Student: What is the starting design, and how does it sit? The target is a DUF488 family protein from the Terrabacteria group: MTSTQVRVQRVYDTRRADGGARVLVDRVWPRGISKKDLHLDDWNSDVAPSSGLRKWYGHDPGKFAEFRRRYHAELREPNARQALERLLDQARDGVLVLLTATKDVEHSHAAVLADLLQR

The binder is an antibody Fv, with heavy (HC) and light (LC) chains each numbered sequentially: VH: EVQLVQSGAEVKKPGASVKVSCKASGYIFSNDRMHWVRQAPGQGLEWIGGIIPQNGNTYYRRKFQGRVTMTADTSTSTVYMELSSLRSEDTAVYYCARSPMGKNKPYDGLPYWGQGTLVTVSS VL: DVQVTQSPSSLSASVGDRVTITCRSSQSDTYLSELILLSWYLHKPGKAPQLLIYDASNRASGVPDRFSGSGSGTDFTLTISSLQPEDFATYYCLQNFLRRYTFGQGTKVEIK

Computed backbone of the complex, before any changes:
Amino acid sequence: MTSTQVRVQRVYDTRRADGGARVLVDRVWPRGISKKDLHLDDWNSDVAPSSGLRKWYGHDPGKFAEFRRRYHAELREPNARQALERLLDQARDGVLVLLTATKDVEHSHAAVLADLLQR
Amino acid sequence: EVQLVQSGAEVKKPGASVKVSCKASGYIFSNDRMHWVRQAPGQGLEWIGGIIPQNGNTYYRRKFQGRVTMTADTSTSTVYMELSSLRSEDTAVYYCARSPMGKNKPYDGLPYWGQGTLVTVSS
Amino acid sequence: DVQVTQSPSSLSASVGDRVTITCRSSQSDTYLSELILLSWYLHKPGKAPQLLIYDASNRASGVPDRFSGSGSGTDFTLTISSLQPEDFATYYCLQNFLRRYTFGQGTKVEIK
């Protein structure tokens, strides 16, 4: 299997990645961005953390390890699992770009997904 | 009724390549994963790889990386598997199989199989 | 890479017997093993494999209820509650770990 490169990019970052499929992985559409402007190949909201988990996390980096653990547990549920496999199937030329509105990309659910999908 | 019909048996010499086809009928070709599986004489089933016909994305078992190429022609609902640098160990029956994608069931199984194509590699 | 081991490799049984076949993954990571999806197949010479069970325990369409599946994580079981003449075949499990598909080595069920 050729390794899939998984990148994370913030939707408000104006740089375009070179090639690859662009998939939004947030549950809710980003504020202030039109569909036309995002150049999106798909919106995979079923893979996003539950609203309850997202609220509990509050993007607190001190909680990231526990967030990751709880998010992995959510990803075991059948619908989330199927959504996770769809992300791999959507790669183009071995590249998948996960898009998120989250400010701290390195402590986001998208970073958790990127790490998991590259294992 | 879903049918997968494969091309006929092939006899090849070591070092050659073989290209096996699998034509699907009875359903819309998009949104499926197509797989290739083989069984050598006296051996078990071995997964080779898969392809997403809609976008052409492939994923191969590492053992076959560099020797296998899978392609799809959505206009004819046909997928192909080409295996190069053939050896006697590649003698096997090759099957194509279909798995539904997304929320379709059975979403993780291979419910539809082609009839198999015997490939014989001999000097 | 993940290894998938079936037990037993072969068995002899009579019509009416209860048959149990196991499938084990070498995946050791507790979180990753929970992402394993497993299906079971029946295979007779000269025929294509037939899906019996998907997602560990769901029978495929048209499969008799004497076939059942159970298990999760790294350990899975196929049970045939009362073996019938048409059930003499080789059985395979197939593990799907994030698009990495691995067949077990097979279990041949023969008439005693």
């Amino acid at each position: 299997m050729t390794s899939t490169q998984v990148r994370v990019q913030r939707v408000y970052d104006t740089r375009r990645a070179d090639g690859g499929a662009r998939v939004l992985v947030d549950r809710v559409w980003p504020r202030g961005i039109s569909k036309k402007d995002l150049h999106l190949d798909d919106w995979n909201s079923d893979v996003a953390p539950s609203s309850g988990l997202r609220k509990w996390y509050g993007h607190d980096p001190g909680k990231f390890a526990e967030f990751r653990r709880r998010y992995h547990a959510e990803l075991r549920e059948p619908n989330a699992r199927q959504a996770l496999e769809r992300l791999l199937d959507q790669a183009r030329d071995g590249v998948l770009v996960l898009l998120t509105a989250t400010k701290d990309v390195e402590h986001s659910h998208a970073a958790v997904l990127a790490d998991l999908l590259q294992r | 009724e879903v049918q997968l019909v494969q091309s006929g048996a092939e006899v090849k010499k070591p070092g050659a390549s073989v290209k096996v086809s699998c034509k699907a009928s009875g359903y819309i070709f998009s949104n499926d994963r197509m797989h290739w599986v083989r069984q050598a004489p006296g051996q078990g089933l071995e997964w080779i790889g898969g392809i997403i016909p809609q976008n052409g994305n492939t994923y191969y078992r590492r053992k076959f990386q560099g020797r296998v190429t899978m392609t799809a022609d959505t206009s004819t609902s046909t997928v192909y598997m080409e295996l190069s640098s053939l050896r006697s160990e590649d003698t096997a029956v090759y099957y194509c199989a279909r798995s539904p994608m997304g929320k379709n069931k059975p979403y993780d199984g291979l419910p539809y199989w082609g009839q198999g194509t015997l490939v014989t590699v001999s000097s | 890479d993940v290894q998938v081991t079936q037990s037993p490799s072969s068995l002899s049984a009579s019509v009416g017997d209860r048959v149990t076949i196991t499938c084990r993954s070498s995946q050791s990571d507790t979180y990753l093993s929970e992402l394993i999806l497993l299906s079971w197949y029946l295979h007779k010479p000269g025929k294509a494999p037939q899906l019996l069970i998907y997602d560990a325990s769901n029978r495929a369409s048209g499969v008799p209820d004497r076939f059942s599946g159970s298990g999760s994580g790294t350990d899975f079981t196929l049970t045939i509650s009362s073996l019938q003449p048409e059930d003499f075949a080789t059985y395979y499990c197939l593990q799907n770990f994030l698009r990495r598909y691995t067949f077990g080595q097979g279990t041949k069920v023969e008439i005693k």

Tutor: All structures and binding outcomes here come from prediction, not measurement. The Fv lies against a mostly helical surface. LC Leu35, Leu98 and Arg99 cover the target's Leu75, Leu116, Leu84 and Leu88. HC Arg33 and LC Arg99 pair with target acids, and LC Asp29 with the target's Arg119.

Student: What does HC G102S do?

Tutor: It is expected to make little difference, so the starting design stays. HC Gly102, in CDR-H3, grazes the target's Gln82, while serine forms a backbone hydrogen bond to it. Contacts with the target's Arg86 and Arg81 also appear, without a clear benefit.

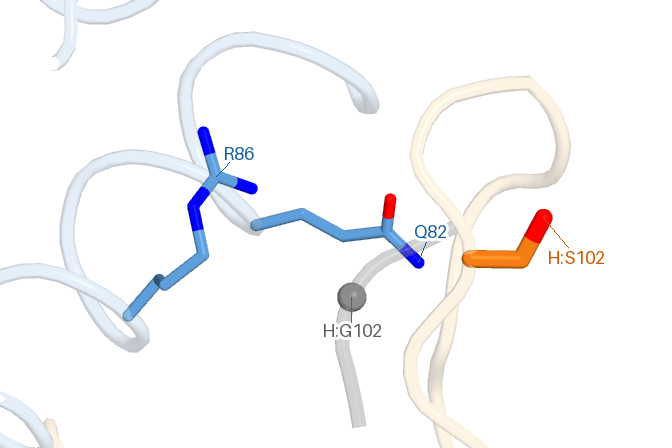
HC G102S beside the target's Gln82 and Arg86, with the old residue gray, the new one orange and the target blue. Dashes in these pictures mark polar contacts in a single prediction; only those that persist from model to model count as bonds in the text.

Student: And HC K103S + LC L32I?

Tutor: This variant is expected to be a much stronger binder and becomes the best design so far. HC Lys103 gives up a salt bridge to the target's Asp46, and serine only brushes Pro78, Asn79 and Gln82. LC Leu32 rested against the target's Arg119; isoleucine touches it lightly, and LC Tyr31 now packs there. These contacts do not explain so large a gain, and neither substitution can be credited alone.

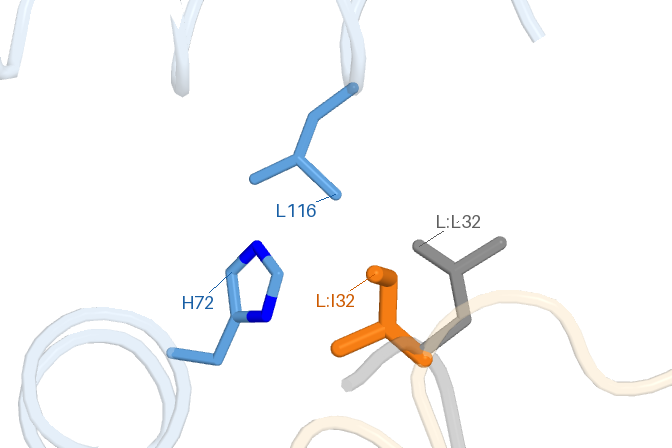
LC L32I with the target's His72 and Leu116, the old binder overlaid on the new pose.

Student: What about HC Y59T + LC R100K?

Tutor: The pair is expected to hurt and is dropped. Threonine loses the tyrosine's faint contact with the target's Asp89. Lysine keeps the arginine's hydrogen bond to the target's Arg119 backbone and adds contact with Met1, but neighboring LC Arg99 stops packing against the target's Glu85. Either substitution could be responsible.

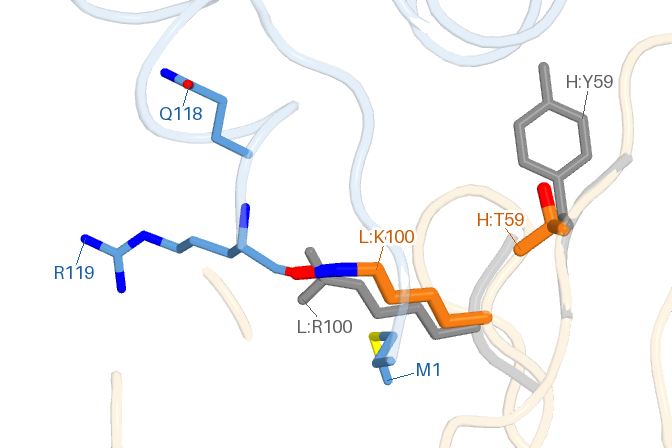
HC Y59T + LC R100K with the target's Met1, Gln118 and Arg119, the old binder overlaid on the new pose.

Student: How does HC G102S + LC D55N fare?

Tutor: It is strongly disfavored by the calculation. LC Asp55, in CDR-L2, forms a salt bridge with the target's Arg76, which neutral asparagine reduces to a hydrogen bond. The serine only skims the target's Gln82, and HC Tyr107 leaves the target's Pro78. Since HC G102S alone was neutral, the lost charge is the likelier cause, though that comparison used the starting design.

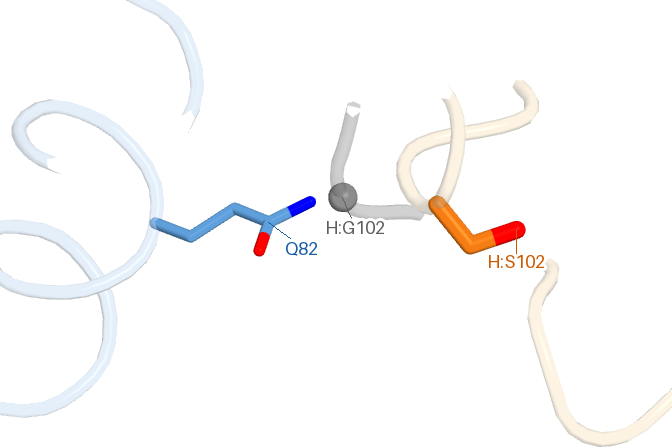
HC G102S next to the target's Gln82.

Student: What happens with LC E34S + L98V?

Tutor: This is expected to be a much weaker binder. Serine keeps the backbone hydrogen bond to the target's Arg76, but replaces the glutamate's packing against His72 with a hydrogen bond. Valine touches the target's Glu85 and Leu88 as well as Leu84, while LC Arg99 loses Leu88. Removing an acid beside a basic patch may be costly, as may shortening the leucine.

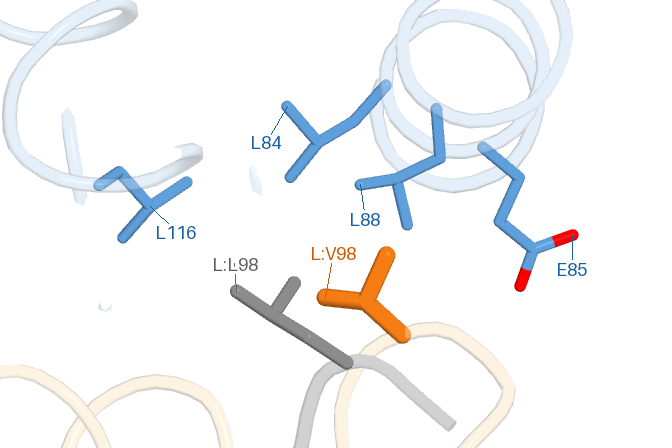
LC L98V among the target's Leu84, Glu85, Leu88 and Leu116.

Student: And HC Y59V + LC L37G?

Tutor: It is expected to hurt badly. LC Leu37 lies against the target's Arg81, and HC Tyr59 lightly touches its Asp89; neither replacement holds a contact. LC Tyr31 also comes off the target's Arg119. Glycine removes a packing surface and may loosen CDR-L1, although the loss of HC Tyr59 could contribute.

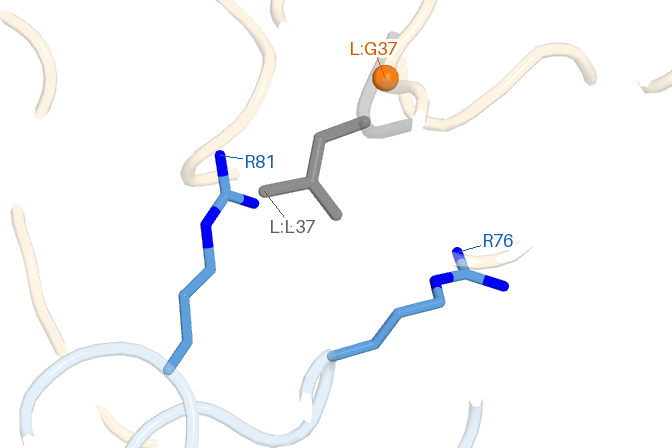
LC L37G with the target's Arg76 and Arg81.

Student: What does LC N96R do?

Tutor: The calculation disfavors it. In the best design so far, LC Asn96 has no lasting target contact, whereas arginine makes a salt bridge to the target's Glu85. Other contacts appear too, but HC Tyr107 and LC Leu35 lose the target's Pro78 and His72, respectively. Perhaps accommodating the long side chain shifts the loops at a greater cost than the bridge repays.

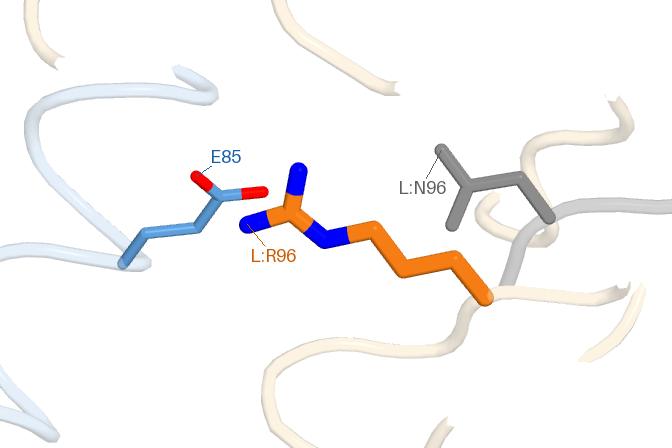
LC N96R and the target's Glu85.

Student: How about HC I28T + LC Y31E?

Tutor: The pair is expected to help, and this becomes the best design so far. LC Tyr31 lay against the target's Asp115, Leu116 and Arg119, hydrogen bonding to Asp115. Glutamate instead forms a salt bridge with the target's Arg68 and a backbone hydrogen bond to His72. HC position 28 has no stable contact either way, so the new charge pairing is the plausible explanation, though no variant isolates it.

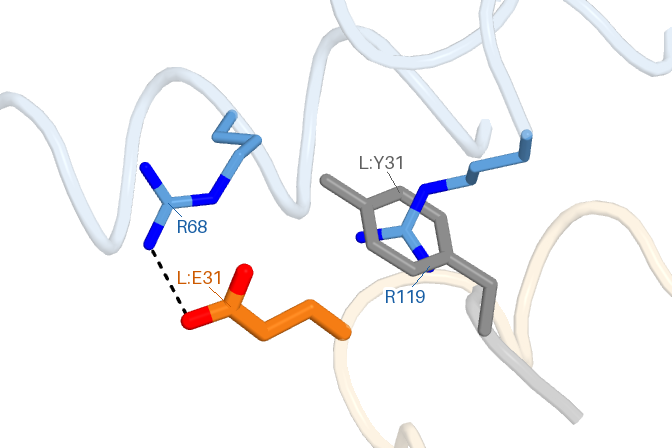
LC Y31E with the target's Arg68 and Arg119, the old binder overlaid on the new pose.

Student: What about HC Y107F?

Tutor: It is expected to be a weaker binder, so tyrosine stays. HC Tyr107 rests on the target's Pro78, while phenylalanine finds no steady partner, and LC Leu37 loses the target's Arg76. Only a hydroxyl is removed, which suggests that it helps position the ring or its loop.

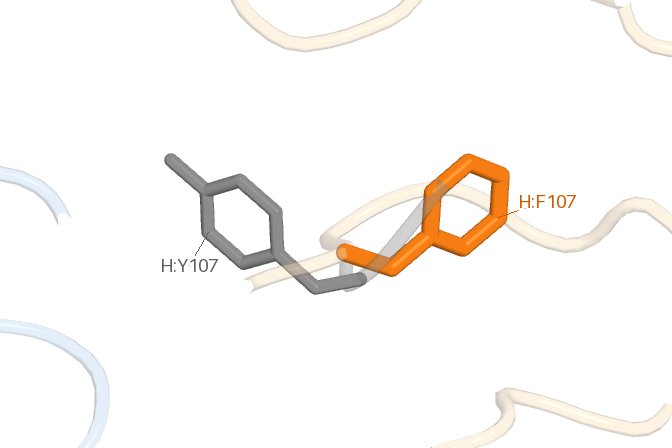
HC Y107F, the old binder overlaid on the new pose, with no target residue near enough to draw.

Student: And LC L35G + R100D?

Tutor: The calculation finds little change, and the variant is not kept. Glycine gives up the leucine's packing against the target's His72, Leu75 and Leu116, and aspartate loses the hydrogen bond to its Arg119 backbone. Meanwhile LC Asp29 gains a salt bridge to the target's Arg68, and LC Glu31 settles against its Ala65 and Arg68. Those gains may offset the losses.

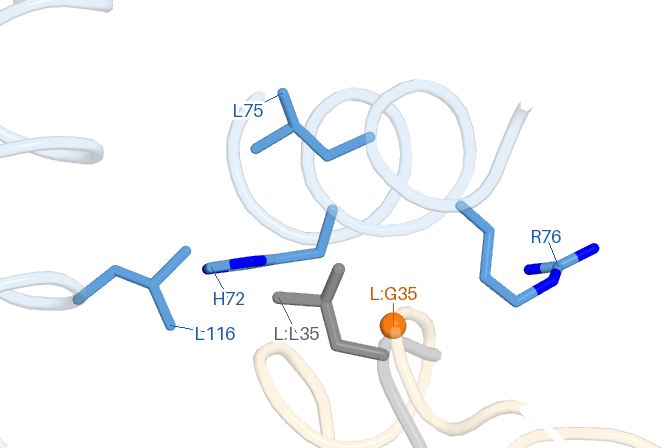
LC L35G with the target's His72, Leu75, Arg76 and Leu116.

Student: What does LC L37Y do?

Tutor: It is favored by the calculation and is carried forward as the best design so far. Tyrosine lies against the target's Arg76 and Arg81, as leucine did, but an aromatic ring may suit their flat, charged ends better. LC Phe97 and Leu98 also gain packing with the target's Arg119 and Leu116, respectively. The gain comes despite LC Glu31 approaching the target's like-charged Asp115.

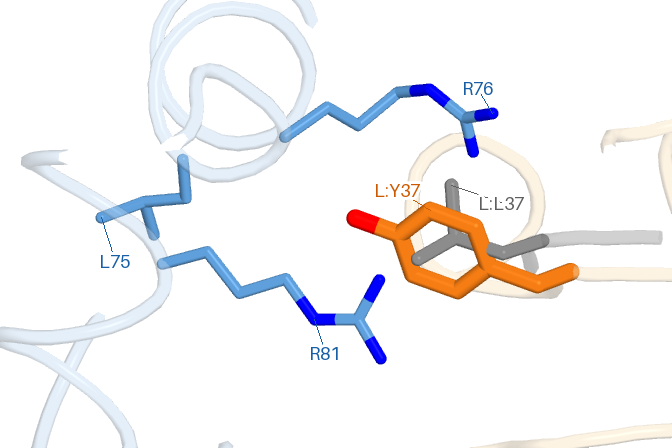
LC L37Y beside the target's Leu75, Arg76 and Arg81.

Student: How does HC D108E + LC R99Y fare?

Tutor: It is expected to hurt a great deal. HC Asp108 forms a salt bridge with the target's Arg81, which glutamate fails to keep despite its identical charge, so length seems to matter. Tyrosine packs against the target's Glu85 and Leu88 but loses the arginine's bridge to Asp89. New contacts from HC Tyr59 apparently do not compensate.

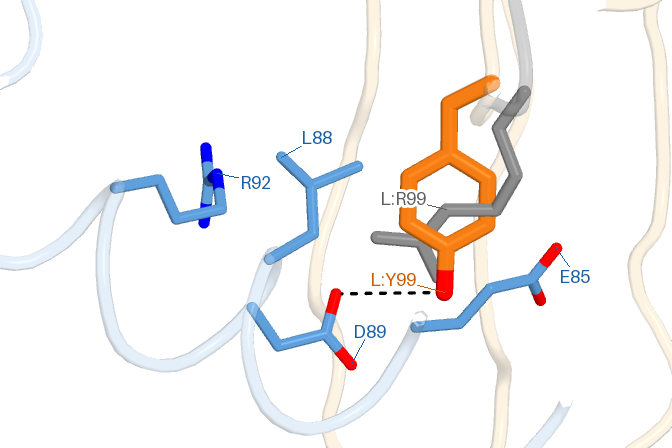
LC R99Y with the target's Glu85, Leu88, Asp89 and Arg92.

Student: And LC D29W + R99Q?

Tutor: This variant is disfavored by the calculation. Tryptophan loses the aspartate's salt bridge to the target's Arg119 and finds no replacement. Glutamine hydrogen bonds to the target's Glu85 and touches Leu88, but the bridge to Asp89 is gone. LC Glu31 also releases the target's Arg68 and His72. Lost charge pairing is a likely cause, at either position or both.

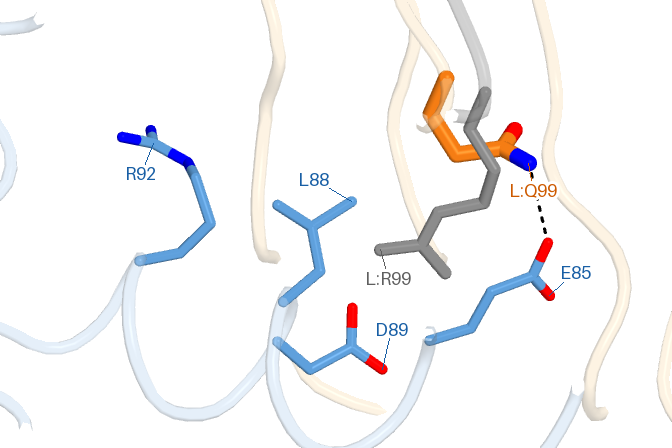
LC R99Q with the target's Glu85, Leu88, Asp89 and Arg92.

Student: What about HC D108H + LC I32L?

Tutor: It is expected to be a far weaker binder. Histidine loses the aspartate's salt bridge to the target's Arg81. Leucine touches the target's Arg119 as isoleucine did, though LC Glu31 loses its bridge there and LC Leu98 leaves the target's Leu116. Both variants replacing HC Asp108 fare very poorly, which points to that residue, but each carries a second substitution.

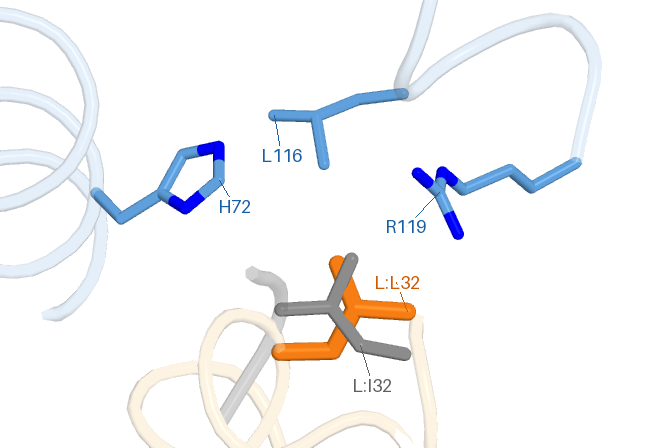
LC I32L with the target's His72, Leu116 and Arg119.

Student: Which design is best overall?

Tutor: The one carrying HC I28T + K103S and LC Y31E + L32I + L37Y. Its interface is confidently predicted, and it is expected to be a much stronger binder than the start: VH: EVQLVQSGAEVKKPGASVKVSCKASGYTFSNDRMHWVRQAPGQGLEWIGGIIPQNGNTYYRRKFQGRVTMTADTSTSTVYMELSSLRSEDTAVYYCARSPMGSNKPYDGLPYWGQGTLVTVSS VL: DVQVTQSPSSLSASVGDRVTITCRSSQSDTEISELIYLSWYLHKPGKAPQLLIYDASNRASGVPDRFSGSGSGTDFTLTISSLQPEDFATYYCLQNFLRRYTFGQGTKVEIK

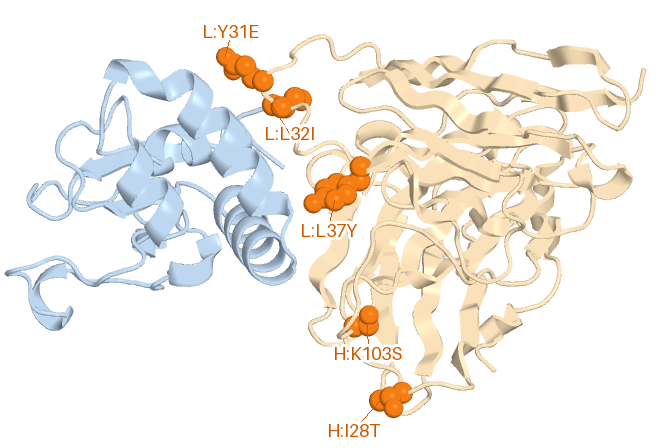
The final complex, with the target pale blue, the binder pale orange and side chains that differ from the start as orange spheres.

Student: So what does this target want from a binder?

Tutor: The predictions favor acids facing its arginines: LC Asp29 and Glu31 at Arg119, LC Glu31 also at Arg68, LC Glu34 at Arg69, and the short HC Asp108 at Arg81. LC Asp55 also seems worth keeping. The target's Glu85 and Asp89 take basic partners, HC Arg33 and LC Arg99.

For packing, they favor tyrosine at LC 37 against the target's Arg76 and Arg81, and tyrosine over phenylalanine at HC 107. LC Leu98 and Leu35 cover the target's leucine patch, although Leu35 appears more dispensable. Serine at HC 103 and isoleucine at LC 32 are favored as a pair.

They generally disfavor trading salt bridges for neutral contacts, and argue against arginine at LC 96 and probably glycine at LC 37. Much of this rests on paired substitutions, so the preferences at LC 37, LC 96 and HC 107 are the most directly supported.